The binder covers a mostly beta-strand surface of the ATP synthase epsilon chain from Actinomyces, where hydrophobic side chains are bordered by acidic residues and short loops. It is an 88-residue minibinder that lays two helices against this surface.

Target sequence: MALRIEVVSPAGHVWDGQASQVRVPLIDGEMGILPGRQSLLALVGDGRLHVEALDGRMVTIGVKGGFCSVDQDVITIAADEARREAPGGAHQGAEG

Starting binder: MSKKEKLEERLKFLERLFKIYERVLVAAARMKDELEEELKKLPEEERKKIKEKQEKHFEKVFDKLFRLMKKHSEEKDEVIKKIKEEEQ

Computed backbone of the complex, before any changes:
Amino acid sequence: MALRIEVVSPAGHVWDGQASQVRVPLIDGEMGILPGRQSLLALVGDGRLHVEALDGRMVTIGVKGGFCSVDQDVITIAADEARREAPGGAHQGAEG
Amino acid sequence: MSKKEKLEERLKFLERLFKIYERVLVAAARMKDELEEELKKLPEEERKKIKEKQEKHFEKVFDKLFRLMKKHSEEKDEVIKKIKEEEQ
């Protein structure tokens, strides 16, 4: 089973795709979301949204505020500010 | 990009954003229903505490959501008006 995630901000669309796991920086802590999650609506804090795409790649999106909705494996992040960060070329322990 | 093209692009995004807000409202209603059903399984004392926390949580979330929806509705009306002014 997979999650569908969409990230938007007032400035525009930021990213969307399918994921096996998403970690969201909520105002009271980070939350991991897996497929089958009960419906959720929460406030997003300042931090990094981490998306583990179905192909195993990690997508990182910086967010500052907003809200997060999870419903029937669809995750919607409407951030007050958001920007996609470059893929992690800084994986110092990266193996071949 | 022309003034009209920028306004039309903004309008399309605002329309998409309202669809997202509507989806969030539906999810919120479902979440409340699910939580109410789970509360029925608990002793009355525990139920009361959890219900109070939930009310505070939803109040914060809905306040933010409605403020955003109001701002964007007002912006959408302004953008539509400006597009019509550019069409003459």

All structures and outcomes here are computed predictions, judged at the interface, and none is measured. Each round swaps binder residues in the template, meaning the best design so far.

The first round changes Ile20 to Phe and Arg30 to Ser, both in the first helix. Ile20 rests against target Val8, and Arg30 forms a salt bridge with target Asp71. For this variant, the predicted strength of binding shrinks sharply. No reliable pose emerges, so contacts cannot show whether the added bulk or the missing charge is responsible. The starting design remains the template.

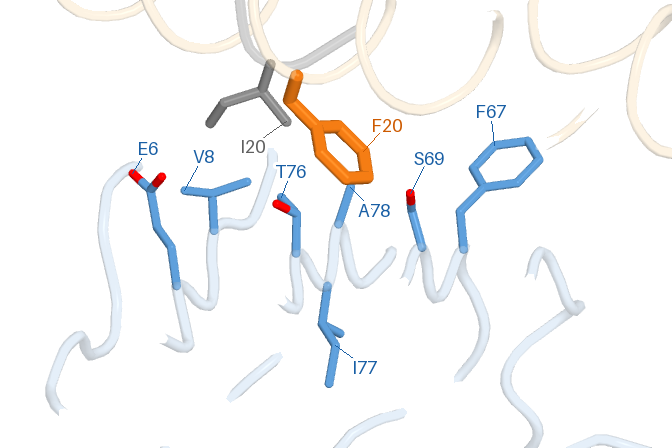
Ile20 to Phe near target Val8, Phe67 and Thr76, with the old side chain gray, the new one orange and target residues blue. Dashes in these pictures mark polar contacts in a single prediction; the discussion ignores those that don't recur across predictions.

Round two changes Val24 to Gly, in the first helix, where valine lies against target Phe67 and Ser69. The likely effect is that modelled binding gets much stronger. Glycine only grazes target Leu41 and Ser69, but binder Ile20 now reaches target Phe67, while binder Arg30 and Glu34 gain hydrogen bonds to target Gln72 and Ser39, respectively. Removing the side chain probably lets the helix settle closer. This design becomes the template.

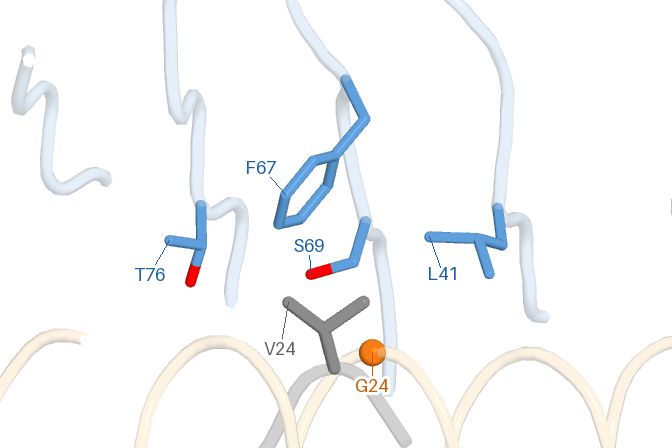
Val24 to Gly, with target Leu41, Phe67, Ser69 and Thr76.

In the second helix, Val61 to Ala trims a side chain that touches target Leu41, Ala42 and Leu43. The model suggests that this leaves affinity lower than before. Alanine reaches only Leu41 of that stretch and seems too small to cover the hydrophobic patch. Val61 stays.

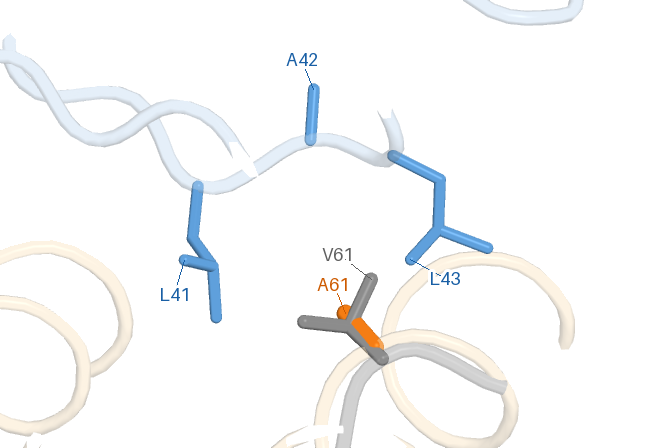
Val61 to Ala beside target Leu41, Ala42 and Leu43.

Round four pairs Arg16 to Tyr with Glu38 to Arg in the first helix. Arg16 has a salt bridge to target Glu6, and Glu38 brushes target Gln38. Following these swaps, the complex shows improved predicted binding. Tyr16 hydrogen-bonds to Glu6 and leans on target Val8, while Arg38 hydrogen-bonds to Gln38. Tyrosine may suit this boundary between polar and nonpolar surface, though the credit cannot be divided. Both swaps enter the template.

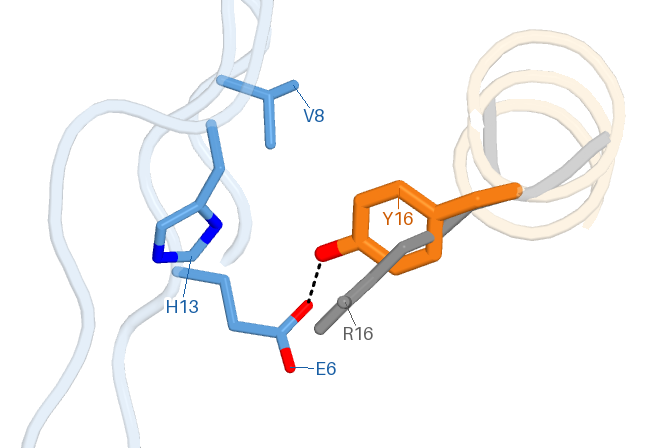
Arg16 to Tyr, with target Glu6, Val8 and His13.

Arg30 to His alters a residue that touches target Gln72 and pairs with the charge of target Asp71. With the binder so modified, its computed affinity holds roughly steady. Histidine sits against Asp71 and hydrogen-bonds to it, which apparently substitutes for the salt bridge. The template keeps arginine.

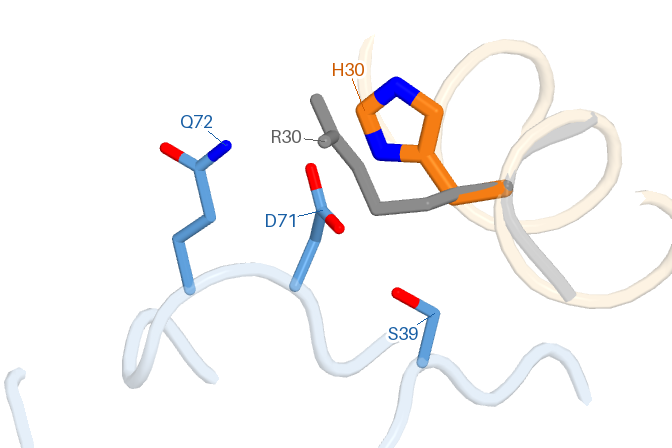
Arg30 to His near target Ser39, Asp71 and Gln72.

Round six combines Arg30 to Leu with Glu34 to Ala. Arg30 engages target Asp71 and Gln72, while Glu34, a turn along, touches target Gln38 and hydrogen-bonds to the side chain and backbone of target Ser39. For this variant, expected binding strength shrinks greatly. Neither new residue keeps a stable hold on the target, plausibly because neither side chain can form hydrogen bonds. The pair is dropped.

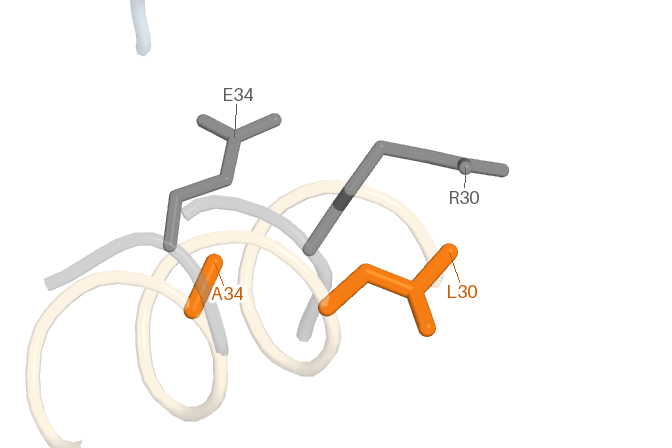
Arg30 to Leu and Glu34 to Ala, with the old binder laid onto the new pose.

Ile20 to Val shortens a side chain lying among target Val8, Phe67 and Thr76. The likely effect is that modelled binding gets neither stronger nor weaker. Valine loses Val8 but retains the other two, which seems to be enough nonpolar contact here. Ile20 remains.

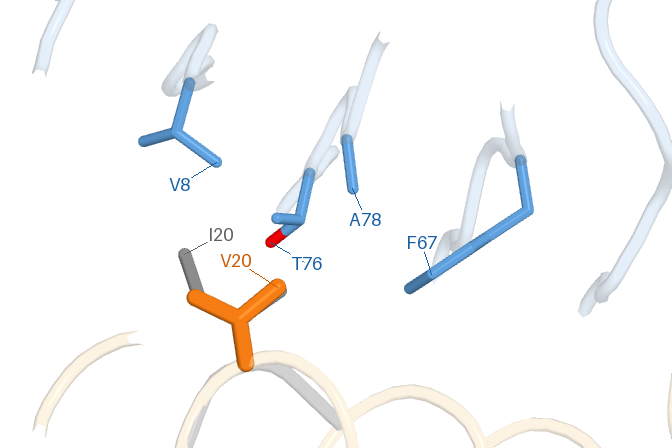
Ile20 to Val among target Val8, Phe67, Thr76 and Ala78.

Round eight changes Arg23 to Asn and Arg30 to Glu. From the first helix, Arg23 makes a salt bridge with target Glu6 and a hydrogen bond with target Thr76, and Arg30 pairs with target Asp71. The model suggests that the swaps leave affinity far lower than before. Asn23 makes no lasting contact. Glu30 hydrogen-bonds to target Ser39 but puts a negative charge near Asp71, and binder Glu34 loses its own bonds to Ser39. Lost salt bridges and new repulsion may both contribute. Neither swap is kept.

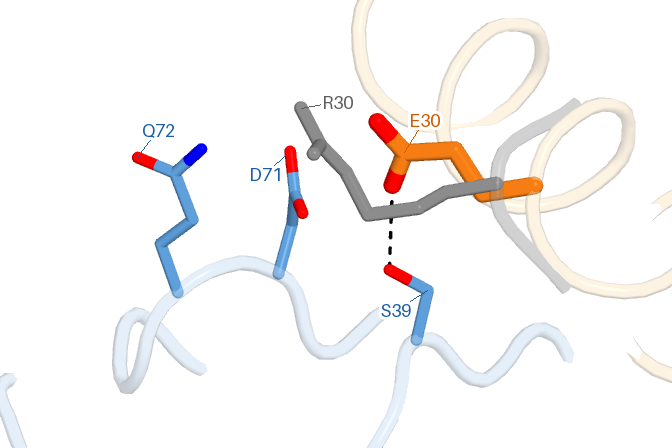
Arg30 to Glu, with target Ser39, Asp71 and Gln72.

Next, Arg30 to Lys comes with Phe62 to Met. Arg30 contacts target Asp71 and Gln72, whereas Phe62, in the second helix, only skims target Leu41. Following the swaps, the complex shows essentially unchanged predicted binding. Lysine preserves the salt bridge to Asp71, and Met62 has no consistent partner, suggesting that position 62 is peripheral. The template stands.

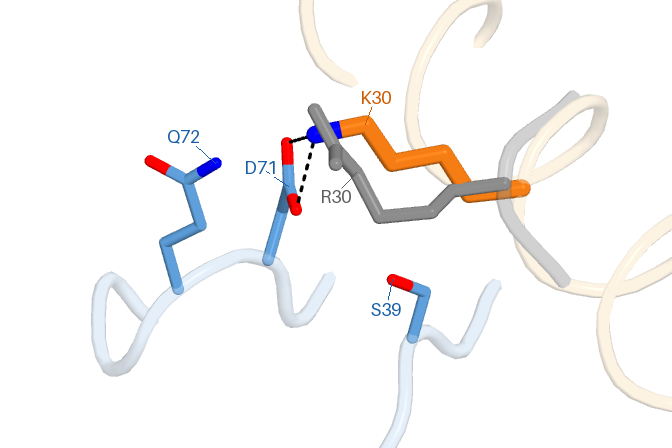
Arg30 to Lys beside target Ser39, Asp71 and Gln72.

Round ten changes Val61 to Lys, over target Leu41, Ala42 and Leu43. Through this swap, the binder's computed affinity falls steeply. Lysine touches both leucines and hydrogen-bonds to the Leu41 backbone, but binder His57 loses its bond to that backbone and its contact with Ala42. Taken with the alanine result, this suggests that the site suits a medium-sized nonpolar side chain. Valine is retained.

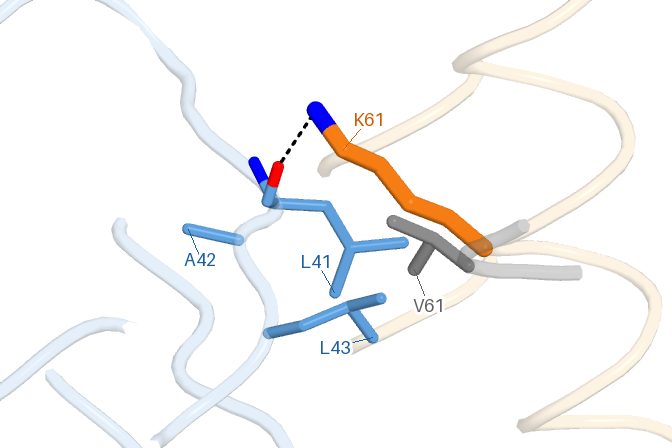
Val61 to Lys, with target Leu41, Ala42 and Leu43.

Gly24 to Ile and Met31 to Ile come together in the first helix. Gly24 hardly meets target Leu41 and Ser69, and Met31 lies on target Ser39 and Leu40. For this variant, predicted binding strength shrinks. Both isoleucines reach Leu41, and Ile24 also meets target Phe67, yet binder Tyr21 loses Phe67 and binder Glu34 loses its bonds to Ser39. Bulk at position 24 may prop the helix away, as valine seems to, although this round does not isolate it. Both swaps are set aside.

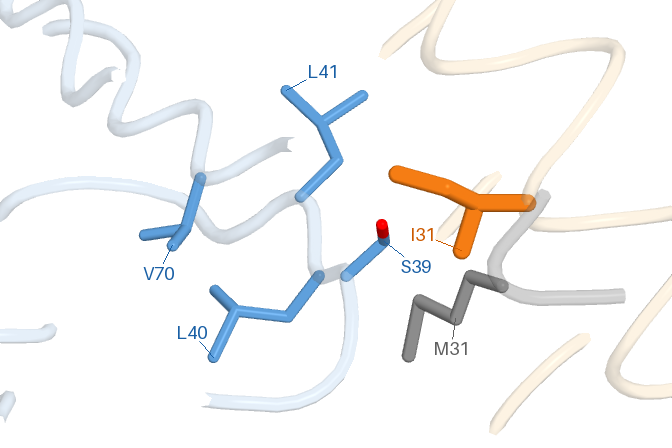
Met31 to Ile near target Ser39, Leu40, Leu41 and Val70.

Round twelve changes Leu17 to Asp and Ala28 to Val, at first-helix positions resting on target Val8 and Leu41, respectively. The likely effect is that modelled binding gets much weaker. Both contacts survive, and Asp17 hydrogen-bonds to target His13, but the pose shifts: binder Phe13 leaves target Gly12, and binder Tyr16 leaves Val8. A charge beside Val8 or extra bulk against Leu41 could drive the movement. The template is unchanged.

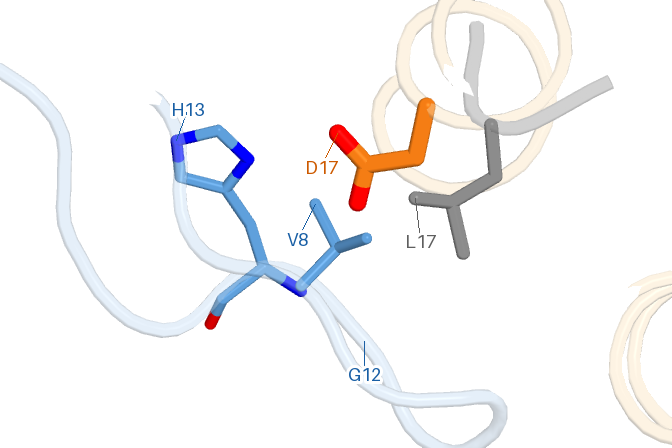
Leu17 to Asp near target Val8, Gly12 and His13, with the old binder laid onto the new pose.

Phe13 to Met and Leu65 to Asp affect both helices. Phe13 covers target Gly12, and Leu65 sits against target Phe67. The model suggests that the pair leaves affinity far lower than before. The binder cannot be placed with confidence, so there are no new contacts to interpret, though burying a charge against Phe67 is a plausible cost. Neither swap is carried forward.

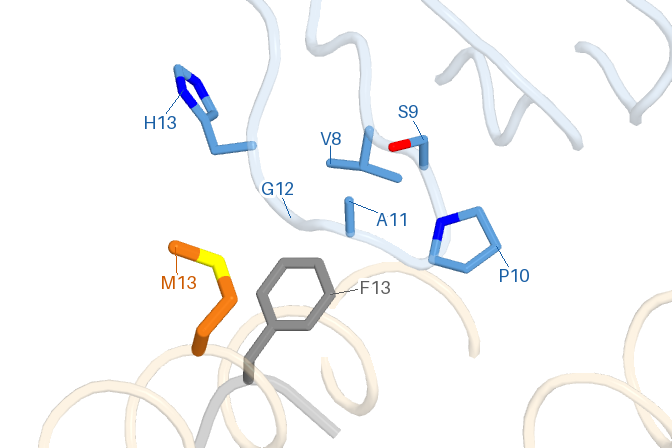
Phe13 to Met alongside target Val8 through His13.

Round fourteen changes Phe13 to Tyr and His72 to Arg. Phe13 lies over target Gly12, and His72, in the second helix, touches target Pro10. Following these swaps, the complex shows improved computed binding. Tyr13 rests on target Gly12 and His13 and hydrogen-bonds to their backbone and that of target Ser9, while Arg72 stays on Pro10. Elsewhere, binder Arg30 regains a hydrogen bond to target Gln72, and binder Arg38 loses its bond to target Gln38. The added hydroxyl may anchor the ring to this turn, but Arg72 could also contribute. Both join the template.

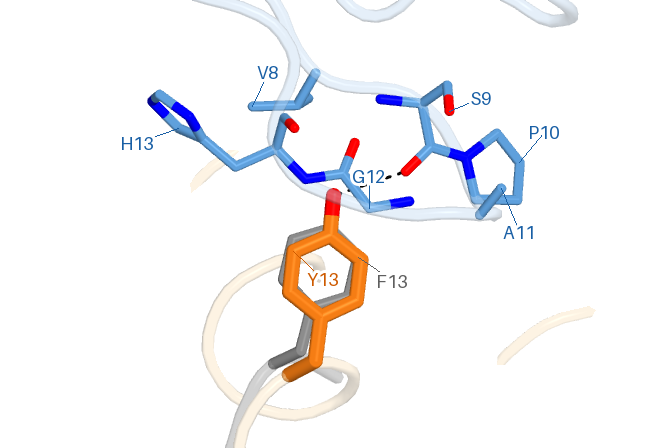
Phe13 to Tyr, with target Ser9, Pro10, Gly12 and His13.

Lys76 to Arg concerns a second-helix residue with no regular target partner. After this modification, expected affinity holds about steady. Arginine finds no partner either, which probably explains the lack of effect. The template keeps lysine.

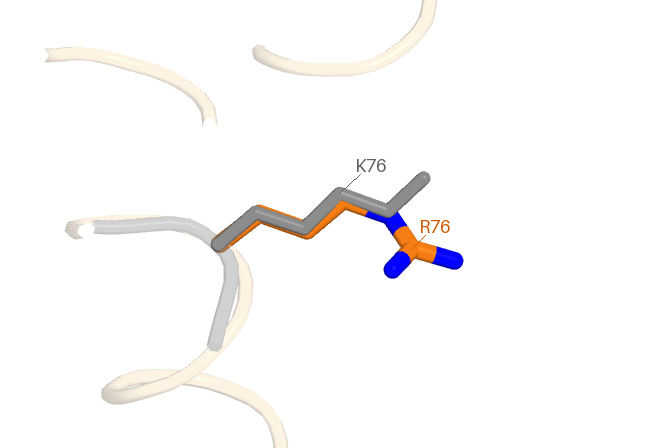
Lys76 to Arg on the binder.

Round sixteen pairs Arg23 to Leu with Lys64 to Asn. Arg23 engages target Glu6 and Thr76, while Lys64, in the second helix, lies along target Leu43 and Gly66 and forms a salt bridge with target Asp80. For this variant, predicted binding strength shrinks severely. Leu23 has no stable contact, and Asn64 retains only Leu43. Losing the salt bridges is the likely cause, though their shares are unknown. Both swaps are discarded.

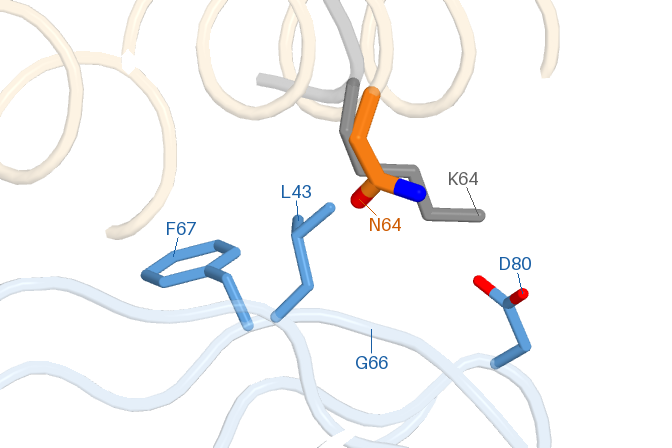
Lys64 to Asn, with target Leu43, Gly66, Phe67 and Asp80.

Lys71 to Ala shortens a second-helix side chain that makes no persistent contact with the target. The likely effect is that modelled binding gets neither stronger nor weaker. Alanine also stays clear, so the position appears to lie outside the interface. Lys71 stays.

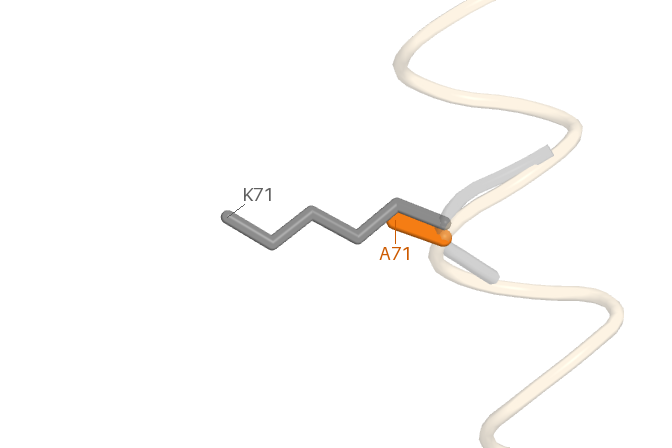
Lys71 to Ala on the binder.

The best design overall carries Phe13 to Tyr, Arg16 to Tyr, Val24 to Gly, Glu38 to Arg and His72 to Arg. It is predicted to bind far better than the starting design, with a confidently modelled interface.

Final binder: MSKKEKLEERLKYLEYLFKIYERGLVAAARMKDELEERLKKLPEEERKKIKEKQEKHFEKVFDKLFRLMKKRSEEKDEVIKKIKEEEQ

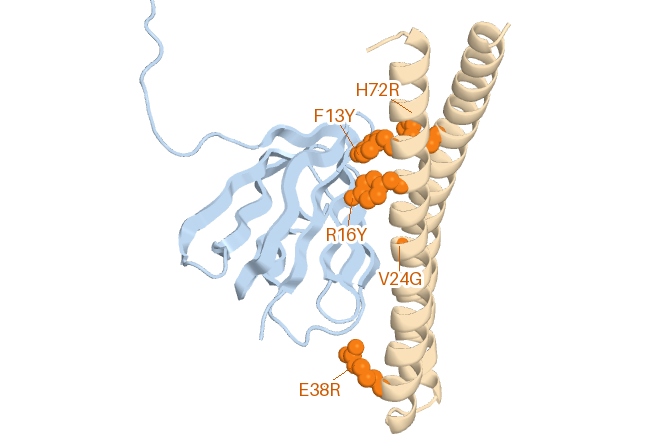
The whole final complex, with the target pale blue, the binder pale orange and side chains that differ from the start as orange spheres.

The predictions favor a close-fitting hydrophobic centre: binder Leu17 and Ile20 on target Val8, binder Tyr21, Leu65 and Leu68 around target Phe67, and binder Ala28, Met31 and Val61 along target Ser39 to Leu43. Glycine at binder position 24 is the only gain traced to a single swap. Position 20 tolerates valine, and position 61 prefers it to alanine or lysine.

Around that centre, they favor polar partners: binder Arg23 and Lys64 for target Glu6 and Asp80, arginine, lysine or histidine at position 30 for target Asp71, and binder Glu34 for target Ser39. Tyrosines at binder positions 13 and 16 combine packing with hydrogen bonds. Much of this evidence comes from paired swaps, so individual roles remain inferred. With that caution, the predictions argue against bulk at position 24, charges at 17, 61 or 65, an acid facing target Asp71, and removing the polar contacts at the rim.